Side-chain swaps in a minibinder against a mannosaminyltransferase

The target is N-acetylglucosaminyldiphosphoundecaprenol N-acetyl-beta-D-mannosaminyltransferase.

Target sequence: MRVQTSDSRQTSAPNSMGSFEWTNVLGVRISAVNLKSATGLIQKAVAEGKKEYVCVRDAHGVVRCQTDPELRSVHNRAFLVTPDGMPLVWALKHAGHSESGRVYGPDLMLSVFEAGRANGLRHFIYGATTKTLEQLQARLLLRFPEALIVGSYAPPFRELSKQEEGDIVDRINRSGADIIWVGLGSPKQELWMARMRERLDASMLIGVGAAFDFHAGLKRQAPRIIQRSGFEWAFRLLCEPRRLWLRYAVVVPTFISLTIVQRLGLRTFPIADEVGGSSASRQRM

Starting minibinder sequence: SKEEILKLIKSILLFFYKAAKRIYENLKDYYDKYSDDDDEEEEEWFDEFEEELKFYAKIIAKTFN

This is the structural model for those sequences.
């Protein structure tokens, strides 16, 4: 078609949006998928040798993109932005994508590990701490004895030098990984995946944040119950729930209000115009 | 009308923003008044909440300006 032809001066990348549907939620392309279809799309892309990345995203992350054009561009260039929360699932269903369902990072990781066994998919695990990675790998291999975990790396709690980064790129590429699981936390992991995409040979980079701690069985320590020491621990427990409530008091009204503004056509939330693309279907190189 | 609806939504968002900001200021004043040596976790909480307030203000400005 004309769009393909007029943009041929750039090397055409595989059309990451051409084989599945999405909905514009506040300027972010949210993929119209469920766990099964997301897993299938990832497997197909790996089999086809595509080089892409996947974001798992909730309403908070979508709202964050409103004031961060770089982060929004990163999400809109992703192969998939999976709906990690019911507000995004409802937005997809309202737009006519009735088979959409929540795609939660921990579930996606297990689903891809399970489905990839038949094809010998090679997994590399990047992020977290050394302790988390050791327990994660042990539990994954207990659950999936045939899984091929070809390497892991826990980056230091600082920025890597250019040489250190080059060394880890070489290490990951020599491992032969098909899929790199990235557990650096949002938004750091999404920015990392976009920045590193061209340097890494693996077909899929998948940012799953908290999945590593969840599957390792090393959730944040439940507040230490120092019931023997009295009131200080109880105060700290209340601070954690209080922190969550105050965050929801800001984010939830914002997301609801903005989606109403979008649905009523009171403001537009364009996908492509702010990130150098003239259309939503244009692939970024 | 379209402009009247936007004004209403903006007013609702500003109400929540102002309420959240007032809660922050009251808690901060109480913490500064009655805290002997700072709990790092409480200081982190105030910093995180202040960042959320700044983020919320940016969203209102972008959407309604």
């Amino acid at each position: 078609m004309r769009v393909q032809t007029s943009d041929s001066r750039q090397t055409s990348a595989p059309n990451s949006m051409g084989s599945f549907e999405w909905t514009n939620v506040l300027g972010v392309r949210i993929s119209a998928v469920n766990l099964k279809s997301a897993t299938g799309l990832i497997q197909k892309a790996v089999a086809e040798g595509k080089k892409e990345y996947v974001c798992v995203r909730d309403a908070h992350g979508v709202v964050r993109c409103q004031t961060d054009p770089e982060l929004r561009s990163v999400h809109n260039r992703a192969f998939l932005v999976t709906p990690d929360g019911m507000p995004l699932v409802w937005a997809l269903k309202h737009a006519g994508h009735s088979e959409s369902g929540r795609v939660y990072g921990p579930d996606l990781m297990l689903s891809v590990f399970e489905a990839g066994r038949a094809n010998g998919l090679r997994h590399f695990i990047y992020g977290a701490t050394t302790k988390t990675l050791e327990q994660l790998q042990a539990r994954l291999l207990l659950r999936f004895p045939e899984a091929l975990i070809v390497g892991s790396y826990a980056p230091p709690f600082r920025e890597l030098s250019k040489q250190e980064e080059g060394d880890i790129v070489d290490r990951i590429n020599r491992s032969g990984a098909d899929i790199i699981w990235v557990g650096l936390g949002s938004p750091k992991q999404e920015l990392w995946m976009a920045r590193m995409r061209e340097r890494l040979d693996a077909s899929m980079l998948i940012g799953v944040g908290a999945a590593f701690d969840f599957h390792a069985g090393l959730k944040r320590q439940a507040p230490r119950i120092i019931q023997r020491s009295g009131f200080e621990w109880a105060f700290r427990l209340l601070c954690e729930p209080r922190r969550l409530w105050l965050r929801y008091a800001v984010v939830v009204p914002t997301f609801i209000s903005l989606t109403i503004v979008q649905r009523l056509g009171l403001r537009t939330f364009p996908i492509a115009d702010e990130v150098g693309g003239s259309s939503a279907s244009r692939q970024r190189m | 009308s379209k402009e009247e609806i936007l004004k209403l939504i903006k007013s609702i968002l500003l109400f929540f923003y102002k309420a959240a900001k007032r809660i922050y200021e009251n808690l901060k004043d109480y913490y500064d008044k009655y805290s002997d040596d700072d709990d790092e976790e409480e200081e982190e909480w105030f910093d995180e909440f202040e960042e959320e307030l700044k983020f919320y203000a940016k969203i209102i400005a972008k959407t309604f300006n």

Every structure and binding outcome here is predicted by computation, and none has been measured.

The first design models I23D, in the binder's first helix, and it appears to enhance binding greatly. Isoleucine only grazes target L246, while aspartate lies at the edge of target R242, W245 and L246. A negative charge plausibly suits the nearby arginine, but the whole pose also shifts, so the benefit may not be local. Among other changes, binder Y24 reaches target L246, and binder E42 replaces E48 as the partner of target R243. This design becomes the reference, the best so far and the base for further swaps.

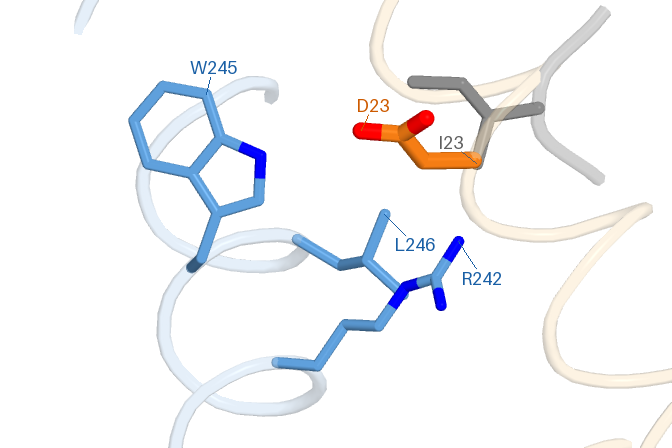
I23D, with the old side chain in gray, the new one in orange, and target R242, W245 and L246 in blue. The close-ups each come from a single predicted structure, whose polar contacts are dashed; the text counts only contacts that most of the models share.

With L13A in the first helix, the binder is predicted to roughly match the reference. Leucine rests against target P253 and T254, whereas alanine just brushes target S257. A bulky side chain seems dispensable here, but the swap is not kept.

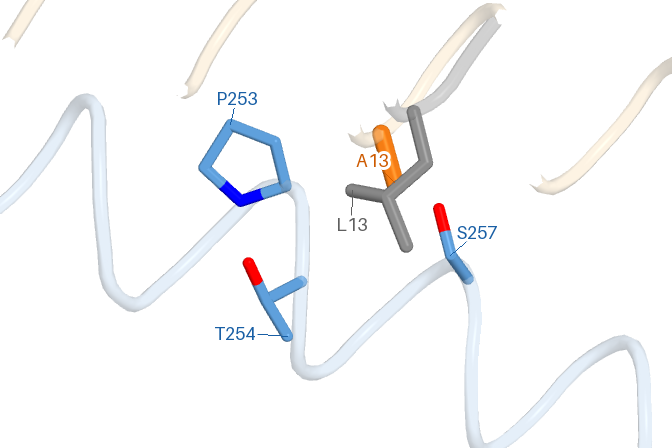
L13A beside target P253, T254 and S257.

Placed in the reference, L27V, D39E and E42W shift predicted binding unfavorably. Valine keeps only a faint contact with target R242. In the binder's loop, E39 lacks the salt bridges that D39 makes to target R228 and R236. On the second helix, W42 trades bridges to target R236 and R243 for contacts with target Q221, A222, P223 and F235. Lost charge pairing may outweigh the new packing, and the reference stands.

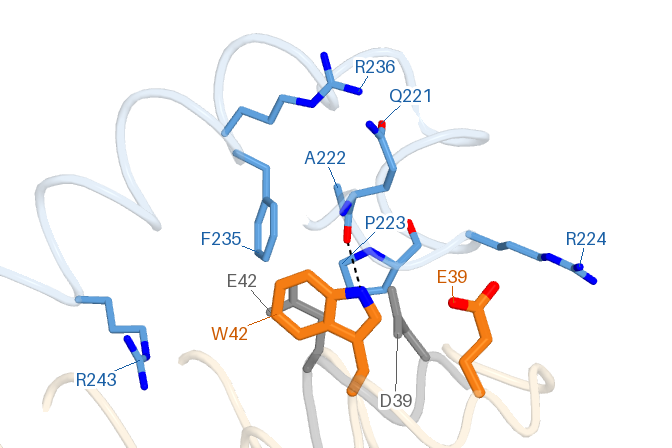
E42W and D39E near target Q221, P223, R224, F235, R236 and R243.

Modeled next are L6Q, D39E and E52Y, which appear to impair binding severely. On the first helix, glutamine keeps leucine's contact with target L266 but loses V261. The loop's E39 finds no stable partner. On the second helix, tyrosine gains packing against target V250 and V251 but gives up a salt bridge to R247. Any of these could contribute, and all are dropped.

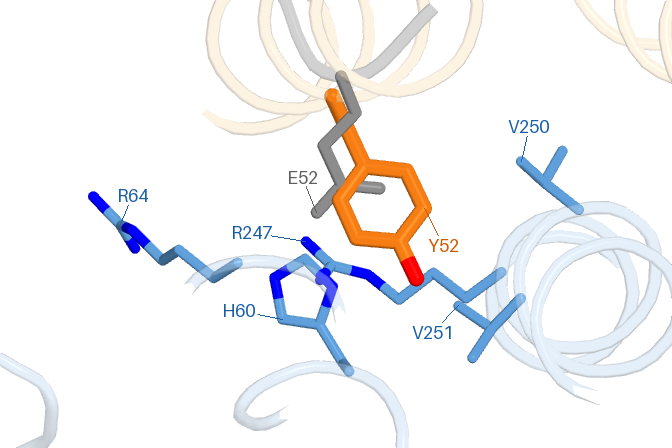
E52Y among target H60, R64, R247, V250 and V251.

With D23E and E42L in place, the binder is expected to underperform the reference. The longer E23 forms a salt bridge with target R242, but binder Y24 loses target L246. Leucine at 42 touches target R243 without glutamate's bridges to R236 and R243. The new charge pair does not make this combination an improvement, and neither swap is retained.

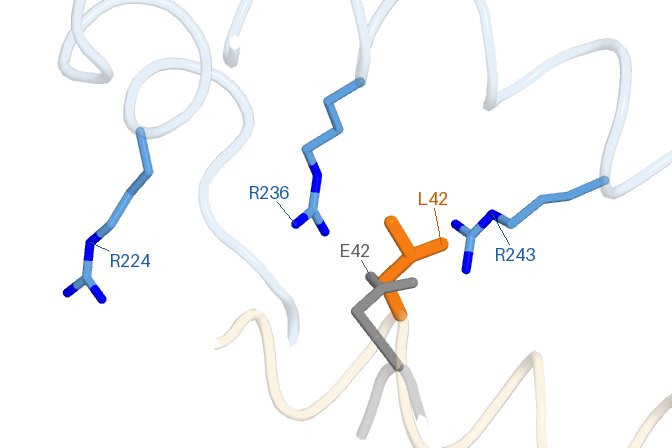
E42L near target R224, R236 and R243.

Added to the reference, I12F, L27M and E52L shift computed binding favorably. F12 lightly meets target P253 and S257, where isoleucine has no lasting contact. Flexible methionine settles against target C239, R242 and L246, which leucine only skims. L52 gives up the bridge to target R247 but packs against V250 and V251, and binder F55 gains target H60. Better nonpolar packing is a likely explanation, though no single swap can claim it. All three enter the new reference.

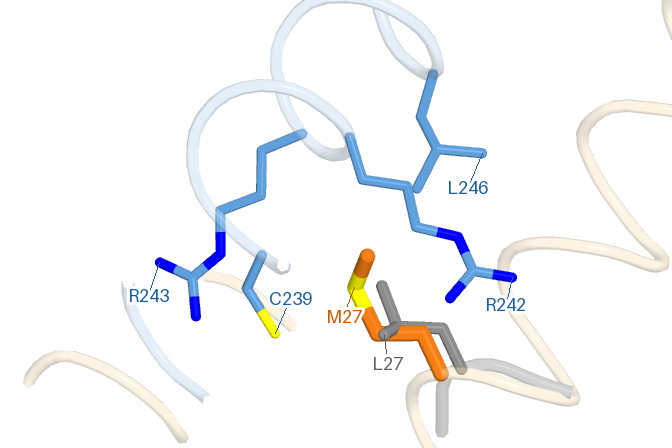
L27M beside target C239, R242, R243 and L246.

Here the model carries D23N, E42D and L52I, and they appear to weaken binding. In the current reference, D23 forms a salt bridge with target R242, which neutral asparagine cannot make. The shorter D42 loses the bridges to target R236 and R243. Isoleucine, branched closer to the backbone than leucine, leaves target H60, V250 and V251 for L246. Each swap looks conservative yet removes contacts, and the reference stays.

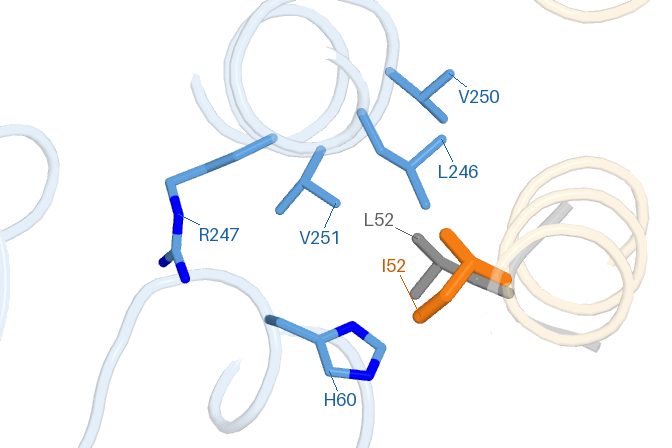
L52I among target H60, L246, R247, V250 and V251.

With E42L and L52E, the binder is predicted to fall far short of the reference. L42 exchanges its salt bridges for contact with target F235. Glutamate at 52 hydrogen-bonds to target H60 but abandons V250 and V251, while binder Y24 and M27 both lose target L246. This suggests that covering the valines is worth more than the hydrogen bond, although the two swaps cannot be separated. Both are discarded.

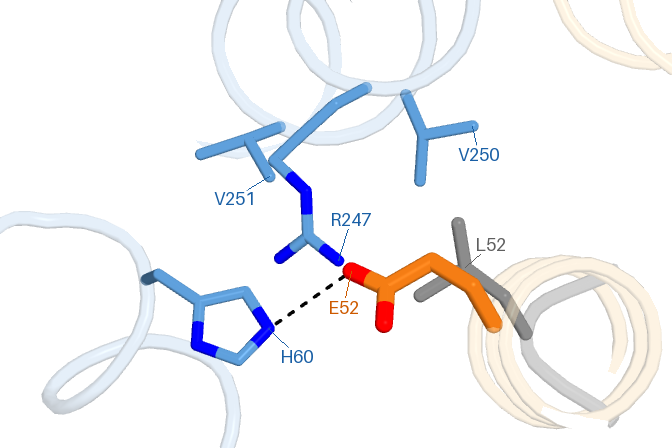
L52E near target H60, R247, V250 and V251.

F55I, placed in the reference's second helix, leaves predicted binding about where it was. Phenylalanine spans target H60, V63, R64 and T67, while isoleucine meets only R64. The contacts do not explain why this loss costs so little. The reference keeps F55.

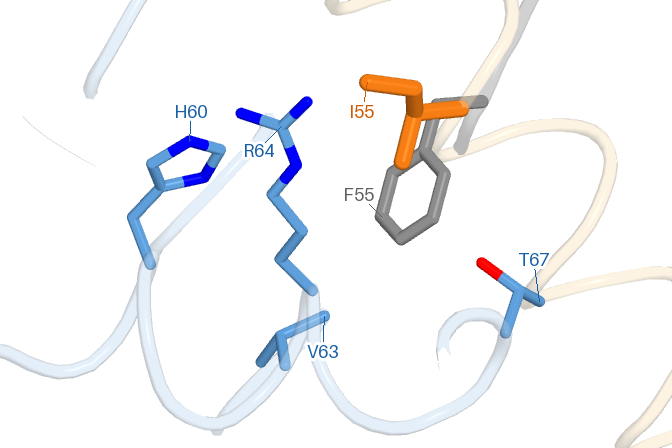
F55I beside target H60, V63, R64 and T67.

The swaps modeled in this case are L13T and E42L, and they appear to enhance binding. Threonine lets go of target P253, keeps T254 and adds a hydrogen bond to S257, while binder F12 closes in on target P253. L42 loses its salt bridges but lies against target F235 and R243. Since E42L also occurs in two poorer designs, it is tempting to credit threonine, but neither swap is tested alone. The pair is carried forward in the new reference.

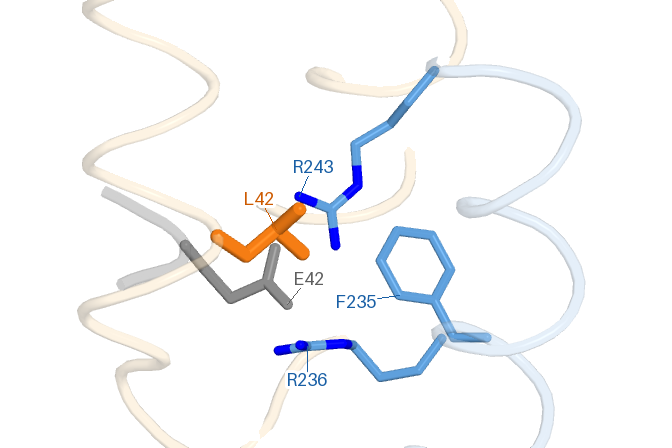
E42L with target F235, R236 and R243.

Carrying K2L and M27D, the binder is computed to perform far below the reference. Beforehand, K2 at the start of the first helix touches target L266, and M27 lies against target F235, C239 and R242. The variant has no reliable pose, so its contacts are unknown. A short, charged aspartate may suit that partly nonpolar patch poorly, but K2L could also matter. Neither is kept.

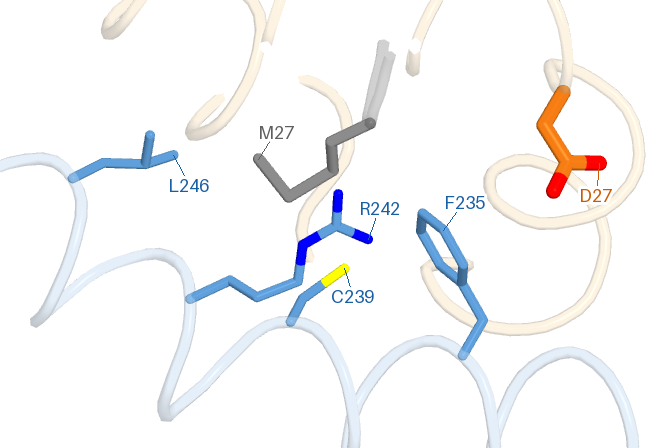
M27D laid onto the reference's pose, with target F235, C239, R242 and L246.

Introduced into the reference, K2T leaves modeled binding essentially unchanged. Threonine touches target L266 as lysine does, so this contact seems not to need a positive charge. A new salt bridge from binder D37 to target R228 brings no evident benefit, and K2 stays.

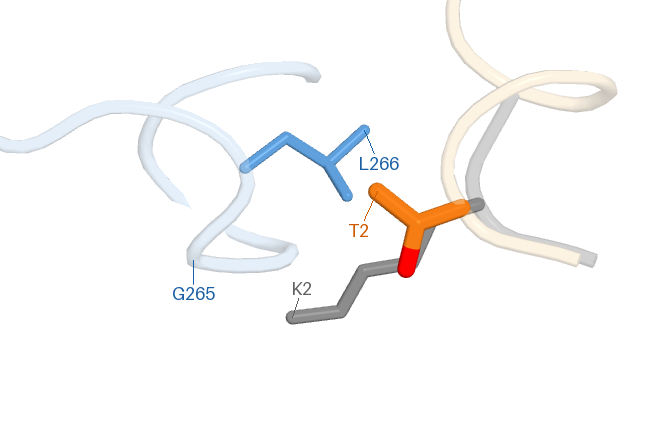
K2T beside target G265 and L266.

This design models Y56F and I59F on the second helix, and they appear to impair binding sharply. In the reference, Y56 hydrogen-bonds to target H60 and nestles among V63, V250, V251 and T254, while binder I59 meets target V63 and L258. The variant cannot be placed with confidence. Removing the hydroxyl, crowding the site with a new ring, or both could be responsible. The reference is unchanged.

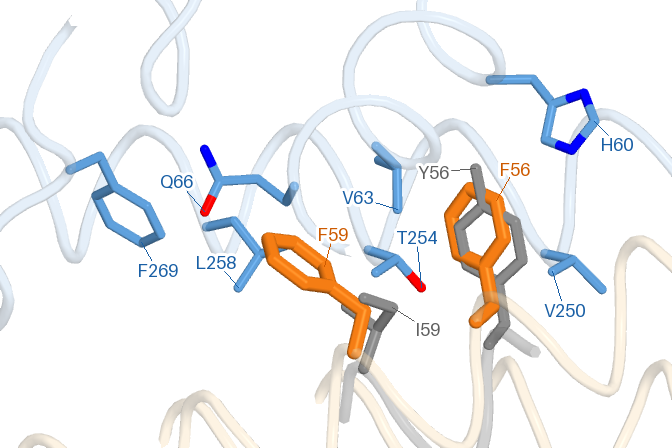
Y56F and I59F near target H60, V63, V250, T254 and L258.

With S35Y and F55Q in place, the binder is predicted to trail the reference. In the loop, serine scarcely reaches target E232, whereas tyrosine rests on it and hydrogen-bonds to target R228. Glutamine at 55 retains only glancing contacts with target H60 and R64. Because isoleucine is tolerated there, lost hydrophobic character is a reasonable suspect, though S35Y may share the blame. Both swaps are set aside.

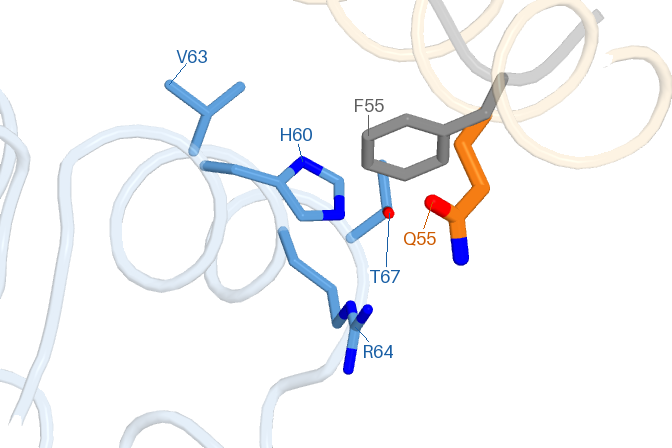
F55Q beside target H60, V63, R64 and T67.

The best design overall combines I12F, L13T, I23D, L27M, E42L and E52L. It has a confidently modeled interface and is predicted to bind far better than the start.

Final sequence: SKEEILKLIKSFTLFFYKAAKRDYENMKDYYDKYSDDDDEELEEWFDEFEELLKFYAKIIAKTFN

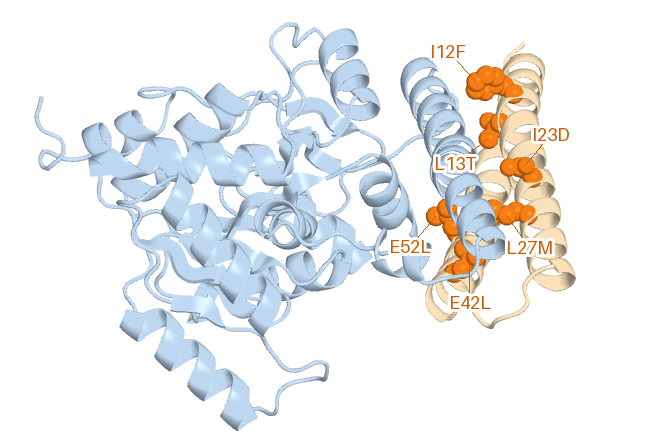
The final complex, with the target in pale blue, the binder in pale orange, and side chains that differ from the start as orange spheres.

The predictions favor a mostly hydrophobic binding face with a few well-placed polar groups. On the binder's second helix, that means leucine at 52 against target V250 and V251, tyrosine at 56 bonded to target H60, and isoleucine at 59 against target V63 and L258. Position 55 accepts either phenylalanine or isoleucine. Leucine at 42, against target F235 and R243, is favored only in the design that also carries T13.

On the first helix, the clearest predicted gain comes from aspartate at 23 beside target R242. The best design also has methionine at 27 against target F235 and C239, phenylalanine at 12 on target P253, and threonine at 13 bonded to target S257. Binder I5, L6 and I9 cover the patch around target V261 and L266, while binder Y30, Y31 and Y34 cover target F231 and F235.

The warnings all come from combined swaps, so they are less certain. The predictions disfavor designs that put polar or charged side chains at binder positions 6, 27, 52 or 55, replace D23, lengthen D39 at the cost of its bridge to target R236, or change Y56 and I59 together to phenylalanine.